The target is the ribonuclease E inhibitor RraB from Sphingomonas.

Target sequence: MPNQPNTPIDEARFEAEWEQDQELLAQLAANGDVATIARTVDVSFIGREQALEVLAEAAEDLGFEFGQFVPDEDAEEEGQWRLDLDIVQTIEPEAVKALTRKCLEIEATYSGVEYDGWGCMATTGAND

Starting minibinder sequence: LPEEEKVIIKNLRFMLEILERQMEKFKDNGEILEEVIENYEDVEEFIREIENGEAEEVSERYEMFKMRLRAILHQ

Predicted structure:
Amino acid sequence: MPNQPNTPIDEARFEAEWEQDQELLAQLAANGDVATIARTVDVSFIGREQALEVLAEAAEDLGFEFGQFVPDEDAEEEGQWRLDLDIVQTIEPEAVKALTRKCLEIEATYSGVEYDGWGCMATTGAND
Amino acid sequence: LPEEEKVIIKNLRFMLEILERQMEKFKDNGEILEEVIENYEDVEEFIREIENGEAEEVSERYEMFKMRLRAILHQ
């Protein structure tokens, strides 16, 4: 089996991220999102270019698809980049908790890589 | 080249590496393999167009290639 991230994460950091996730889930639901429908979910990581390249090369083994790799326009310091990775899944609470934990394990495993949240388009299931 | 186009070329070259892995993955499926090879060649030509100053609508075409790659990856 390929190695997976197994570095223990900071559980307080996980709880803080999960609280933010619940706010996002509530906003999506208020906009008509149906959490049981699979959709593309993007996760974002920031860091120096070379550190993110290591993660990008491992992304498929970690269960993600390449999204994009760009300079972080929100950073004040030169040399900060953003790597967006994609995964198709639902956003039911258990799935989001697992995704957030996985991303924090990646952060703890890959030197110089910081998890910066997830997102998706609101998915209503309406064909109209 | 403008800085934005240099970043686009970087992402396109990363997409070429991904497409090379898809060629090996689908080496025994001629229909999918042919599609992967065609995408690889199209991306290579796009990179050359950008580098030679010949490309138009660079951002729009880049987004199109990202969508084509995703379609291959979801095979």

All structures and all gains or losses in binding are computational predictions, with no experimental confirmation.

In trial 1, Y62D/K66L gives a far poorer predicted binder than the starting design, which serves as the reference until a variant improves on it. On binder helix 3, Tyr62 originally grazes the target's Gln68 and Lys66 hydrogen bonds to it. The variant cannot be placed reliably on the target. Leucine cannot supply that bond and aspartate brings negative charge toward an acidic surface, so either mutation could be responsible.

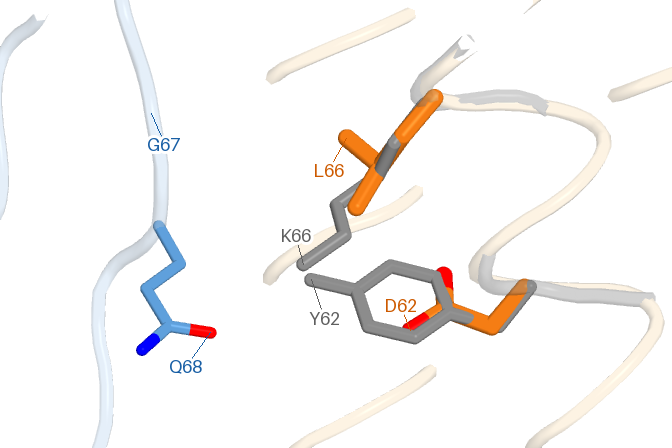
Y62D/K66L overlaid on the reference pose near target Gly67 and Gln68, with old side chains gray, new ones orange and target residues blue. Only one of the repeated predictions is pictured each time, with dashes for its possible hydrogen bonds; some don't hold up in repeat predictions, and the text doesn't count them.

Trial 2 introduces N11L/F14A, and the result is a far poorer predicted binder. In helix 1 of the reference, Asn11 rests against target Phe69 and hydrogen bonds to its backbone, while the binder's Phe14 covers target Ala56 and Phe66. No dependable complex emerges for the variant, plausibly because it gives up a polar anchor and most of a hydrophobic side chain together.

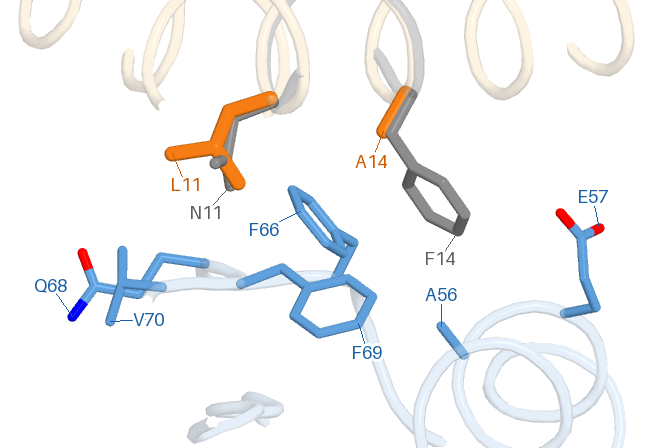
N11L/F14A overlaid on the reference pose beside target Ala56, Phe66 and Phe69.

With N11K/R70W/L73V, trial 3 also yields a much poorer predicted binder. Besides replacing the binder's Asn11, it removes two helix 3 residues: Arg70, which forms a salt bridge with target Asp86, and Leu73, which touches target Glu65. The variant's placement is uncertain, so the cost cannot be divided among the mutations.

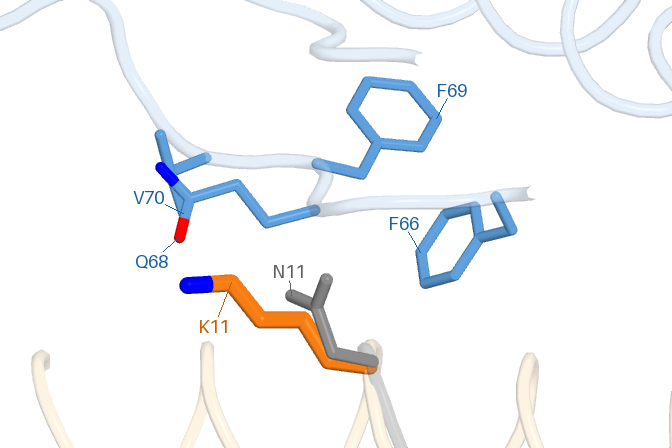
N11K overlaid on the reference pose among target Phe66, Gln68, Phe69 and Val70.

The F14I/R21K/L69F variant of trial 4 is a better predicted binder and becomes the reference. Binder Ile14 keeps the contacts with target Ala56 and Phe66 and also reaches target Phe69. At binder position 21, lysine trades arginine's salt bridge to target Glu60 for one to Asp61, adding a hydrogen bond to the target's Glu57 backbone. The binder's new Phe69 meets target Phe66, where leucine had no stable contact, and binder Asn11 and Met15 now touch that ring too. Fuller burial of the ring may explain the gain, although no mutation is tested alone.

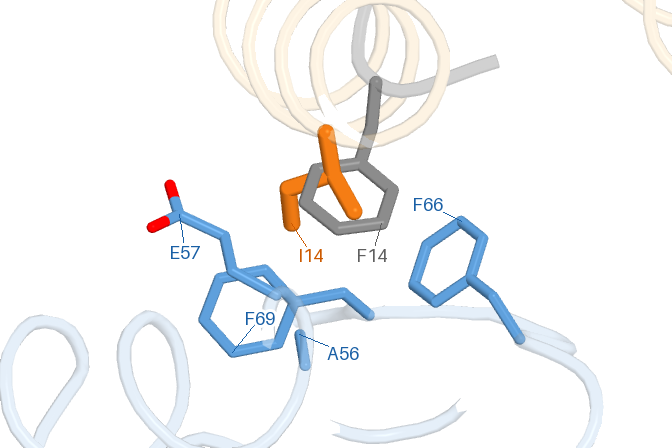
F14I with target Ala56, Glu57, Phe66 and Phe69.

Trial 5 applies N11L/M15I and produces a far poorer predicted binder. Both original helix 1 residues lie against target Phe66, and the variant has no trustworthy binding orientation. Leucine is close to asparagine in size but its side chain cannot hydrogen bond to the backbone of target Phe69, a likely contributor to the loss.

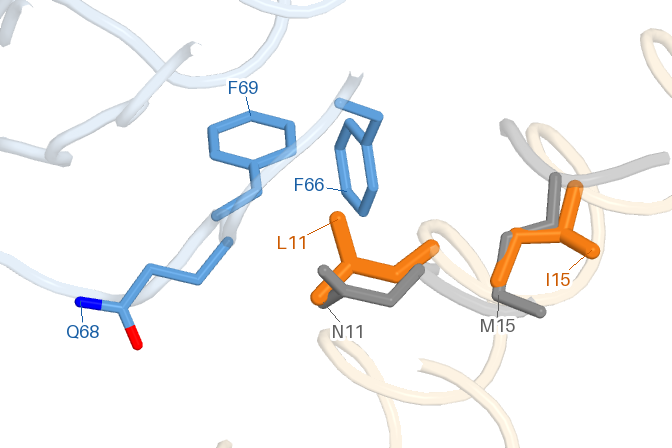
N11L/M15I near target Phe66, Gln68 and Phe69.

In trial 6, E17Q/K66F makes a far better predicted binder, and both mutations are carried forward. Binder Gln17 lies against target Glu57 as the glutamate did, but without the like charge. On binder helix 3, Lys66 no longer has a stable partner in the trial 4 design, whereas phenylalanine there settles on target Gly67. Glycine leaves the backbone accessible to a flat ring, so added packing and relief of repulsion may both contribute.

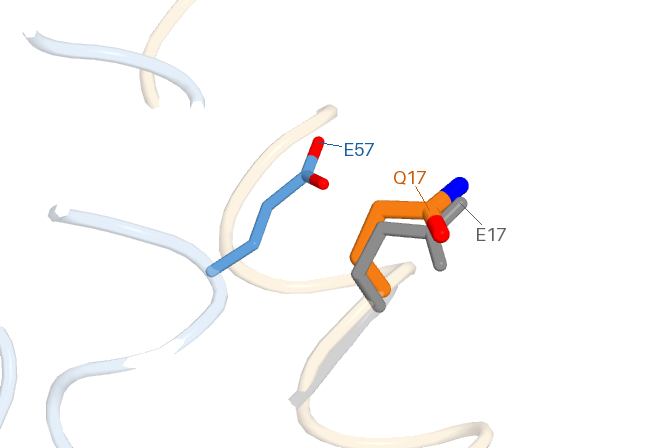
E17Q beside target Glu57.

Trial 7, E38S/R70K, is neither a better nor a poorer predicted binder, and the reference stands. Position 38, on binder helix 2, has no lasting contact with the target in either form. Binder Lys70 reproduces the interactions that arginine makes in the reference: salt bridges to target Glu65 and Asp86, packing against Glu65, and a hydrogen bond to the backbone of target Phe66. Either cation appears to serve.

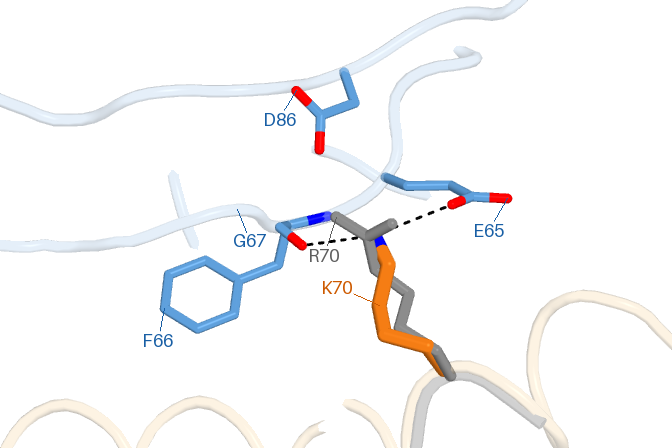
R70K with target Glu65, Phe66, Gly67 and Asp86.

Combining K10E/I14V/F66Y in trial 8 gives a much poorer predicted binder. Lys10 on binder helix 1 pairs with target Glu49 and Glu53, and glutamate replaces those salt bridges with a close approach of like charges, though it touches target Trp81. The smaller binder Val14 no longer reaches target Ala56. Binder Tyr66 hydrogen bonds to the backbone of target Phe66 and Gly67, while binder Arg70 loses its own bond to that strand. Charge reversal is an obvious suspect, but the other mutations may add to it.

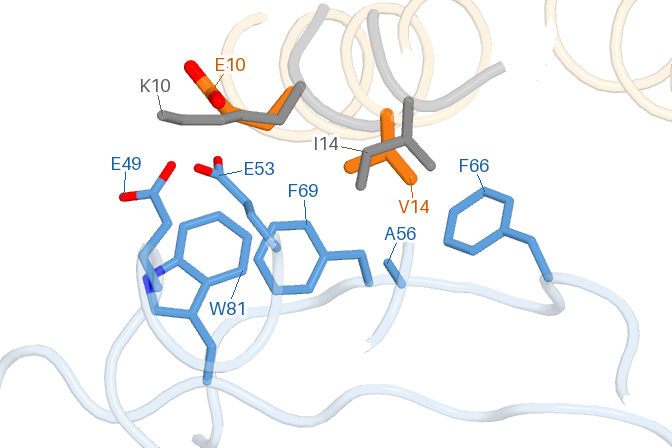
K10E/I14V with target Glu49, Glu53, Ala56 and Trp81.

Trial 9 tests N11D/K21V/R70Y, a far poorer predicted binder. In the reference, each of the replaced binder residues hydrogen bonds to the target backbone, at Phe69, Glu57 and Phe66 respectively. The variant finds no well-defined position on the target. Removing two positive charges and adding a negative one would be expected to disfavor binding to this acidic site.

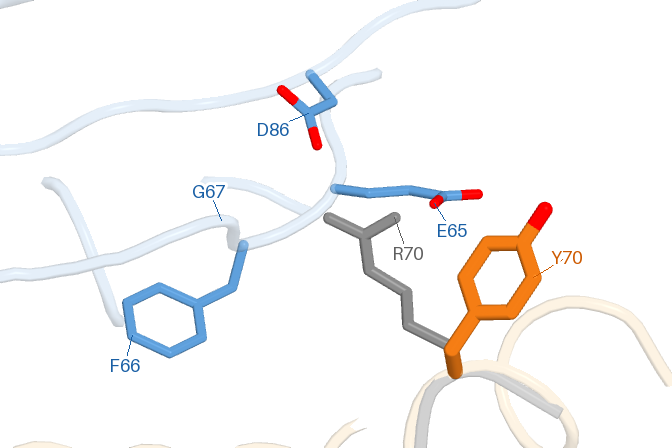
R70Y overlaid on the reference pose near target Glu65, Phe66 and Asp86.

In trial 10, I14F/K21R restores two starting residues and gives a poorer predicted binder. Binder Phe14 touches the same target residues as isoleucine, while Arg21 pairs with target Glu60 in place of lysine's links to Asp61 and the Glu57 backbone. Along binder helix 1, Lys10 gains contact with target Trp81, but Val7, Met15 and Gln17 lose theirs with target Trp81, Phe66 and Glu57, respectively. The larger side chains may shift how the helix sits.

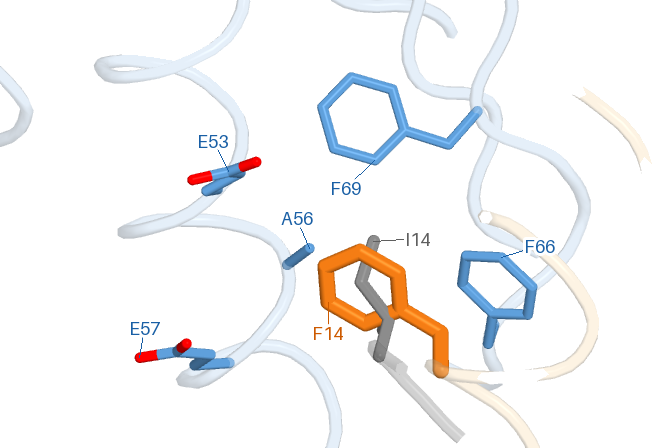
I14F among target Ala56, Glu57, Phe66 and Phe69.

The I18Y/F66Y pair of trial 11 makes a far poorer predicted binder. Ile18, on binder helix 1, fits against target Glu60 and Phe66. Tyrosine keeps both contacts, reaches target Glu65 and hydrogen bonds to the target's Ala56 backbone, and binder Gln22 gains a bond to target Glu60. However, binder Ile14 and Gln17 part from target Ala56 and Glu57. As in trial 8, binder Tyr66 bonds to the target strand while binder Arg70 loses its backbone bond, suggesting that the two compete. The new contacts seem to displace more useful ones.

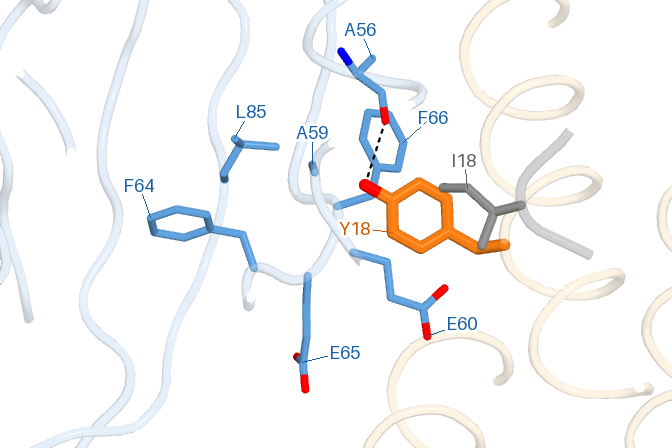
I18Y with target Ala56, Glu60, Glu65 and Phe66.

Trial 12 brings together N11L/Y62F/R70I, and this too is a much poorer predicted binder, with no reliable bound structure. Binder Tyr62 only brushes target Phe66 in the reference. The likelier costs are therefore the backbone hydrogen bonds of binder Asn11 and Arg70 and the latter's salt bridges, none of which an aliphatic side chain can replace.

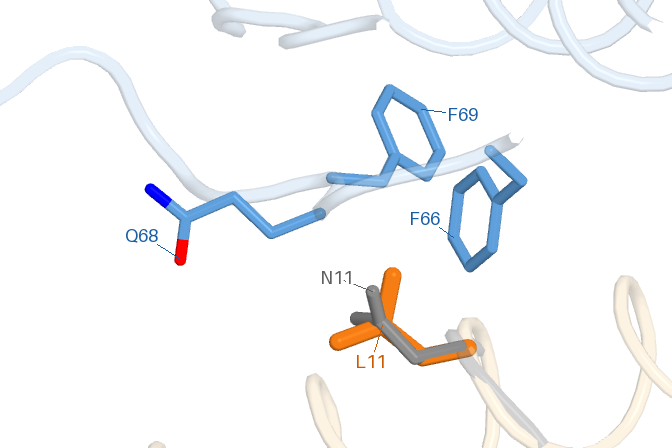
N11L overlaid on the reference pose beside target Phe66, Gln68 and Phe69.

With Q17V/R70K, trial 13 yields a better predicted binder, which takes over as the reference. Binder Val17 leans on target Glu57 as glutamine did, Lys70 preserves arginine's interactions, and binder Lys10 gains contact with target Trp81. Since R70K made little difference alongside E38S, valine is the more probable source of the gain, but it is not tested alone and the contacts offer little explanation.

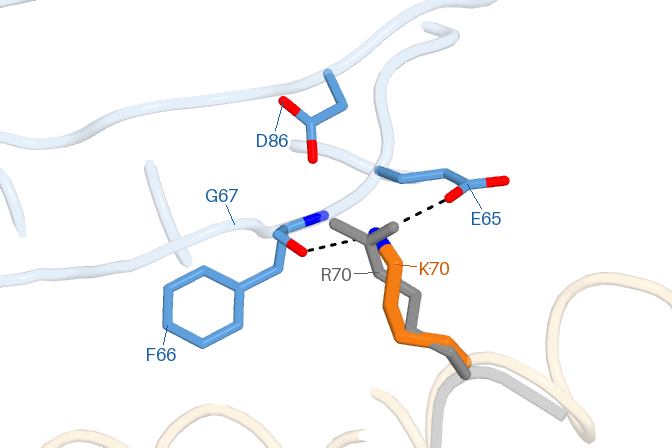
R70K beside target Glu65, Phe66, Gly67 and Asp86.

Trial 14 makes I18V/F69D, and the variant is a poorer predicted binder. The shorter binder Val18 only skims target Glu60 and Phe66, and binder Asp69 loses the contact that phenylalanine made with the latter. Binder Lys21 also gives up its backbone hydrogen bond, and binder Leu73 moves from target Glu60 to Glu65. Both mutations thin the hydrophobic cover of target Phe66, which probably accounts for the decline.

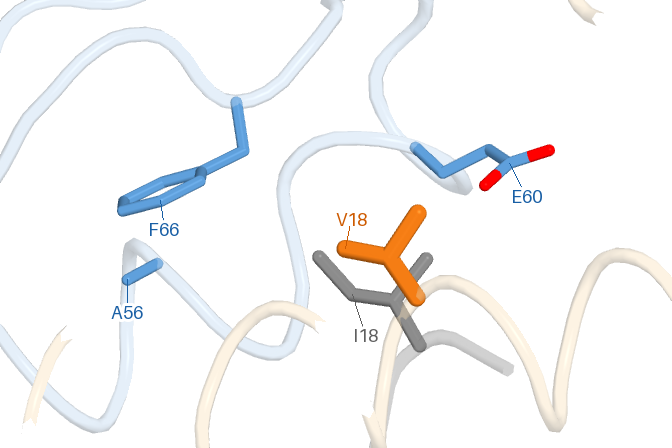
I18V near target Ala56, Glu60 and Phe66.

In trial 15, E35L/M64E leaves predicted binding about the same and is not retained. Neither position 35 on binder helix 2 nor position 64 on helix 3 engages the target consistently, before or after mutation. This presumably explains why exchanges between charged and hydrophobic residues are tolerated here.

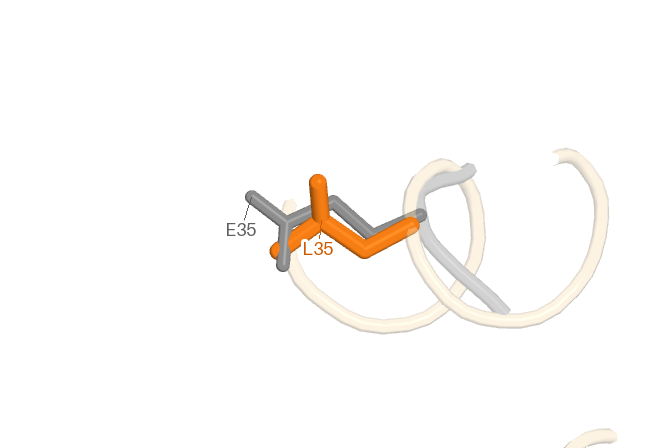
E35L, with no target residue near enough to be shown.

Trial 16 applies I14F/K21R to the current reference and gives a far poorer predicted binder. As in trial 10, binder Phe14 keeps isoleucine's partners and Arg21 turns to target Glu60. Binder Met15, Val17 and Lys70 lose their packing against target Phe66, Glu57 and Glu65, respectively, although binder Leu73 now touches that last residue. The pair thus appears to disturb neighboring contacts in both backgrounds.

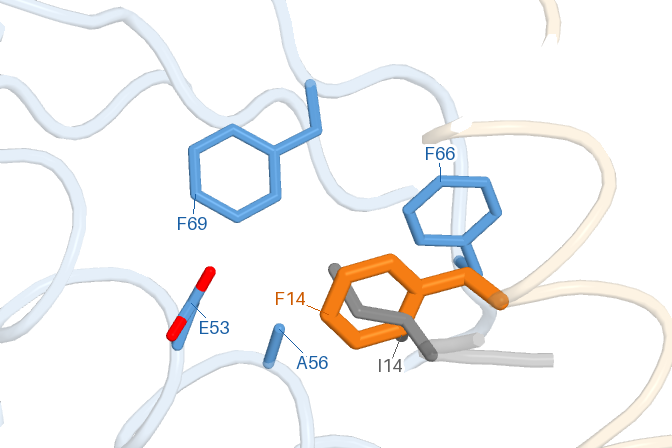
I14F with target Glu53, Ala56, Phe66 and Phe69.

The K21R/L73R variant of trial 17 is a poorer predicted binder. Binder Arg21 keeps the hydrogen bond to the target's Glu57 backbone but lacks the salt bridge to Asp61. Where leucine simply touched target Glu60, binder Arg73 forms salt bridges with both Glu60 and Glu65. Meanwhile, binder Lys70 and His74 stop packing against target Glu65, and Lys70 loses its backbone bond. The added cation may be competing for a partner that is already occupied.

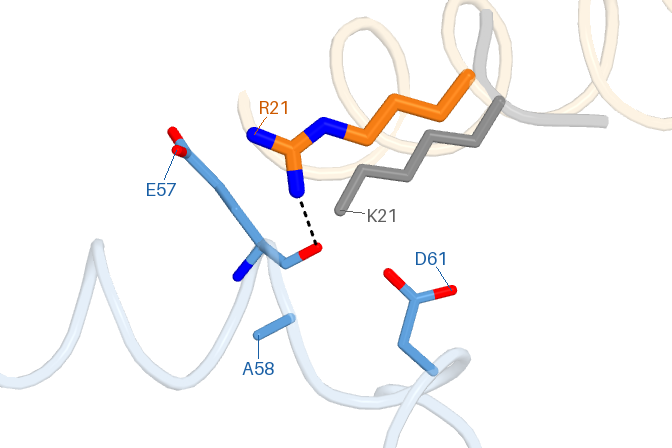
K21R near target Glu57, Ala58 and Asp61.

In trial 18, V7I/K21F results in a poorer predicted binder. On binder helix 1, Val7 nestles against target Val70, Pro71 and Trp81, whereas isoleucine misses the tryptophan. Binder Phe21 makes only a glancing contact with target Glu57 and can form neither of lysine's polar interactions. A new contact between binder Leu73 and target Glu65 apparently does not compensate.

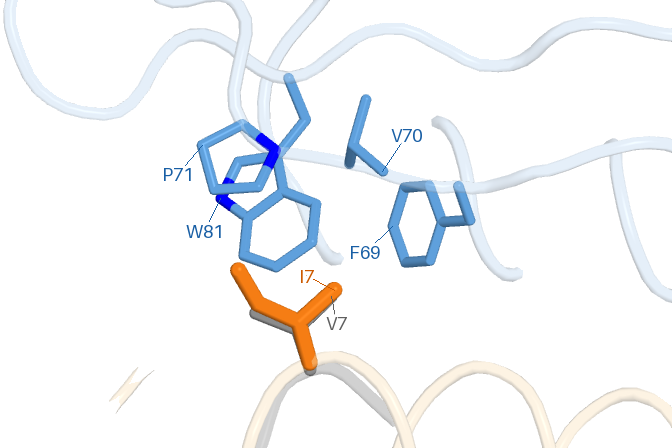
V7I with target Phe69, Val70, Pro71 and Trp81.

The best design overall is that of trial 13. It carries F14I/E17V/R21K/K66F/L69F/R70K, has a confidently modelled interface and is a far better predicted binder than the starting design.

Final sequence: LPEEEKVIIKNLRIMLVILEKQMEKFKDNGEILEEVIENYEDVEEFIREIENGEAEEVSERYEMFFMRFKAILHQ

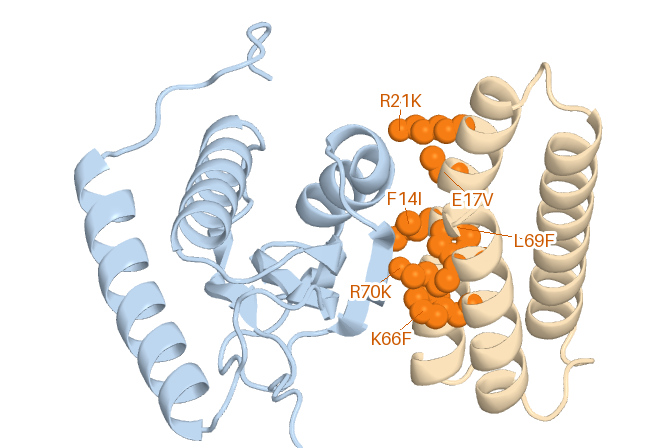
The final complex, with the target pale blue, the binder pale orange and side chains that differ from the start as orange spheres.

Against this target, the predictions favor a binder whose helices 1 and 3 surround target Phe66 with hydrophobic side chains, here Ile14, Met15, Ile18 and Phe69. Phenylalanine at binder position 66 extends this surface over target Gly67, and valine at position 7 fits target Val70, Pro71 and Trp81. Asparagine is favored at binder position 11, where it bonds to the target backbone: every variant replacing it lacks a reliable complex, though each also carries other mutations. The target's acidic residues are matched by binder Lys10 at Glu49, Lys21 at Asp61, and lysine or arginine at position 70 beside Glu65 and Asp86, supported by binder Leu73 and His74. An uncharged residue is preferred at binder position 17, next to target Glu57.

Because the mutations come in groups, the cautions are inferences. The predictions disfavor acidic residues facing the target's carboxylates, hydrophobic replacements for the polar anchors at binder positions 11, 21 and 70, and side chains larger or smaller than isoleucine at 14 and 18. Variants that introduce arginine at binder position 21 or 73, or tyrosine at 66, also fare worse, suggesting that a new polar contact is worth little when it displaces an existing one.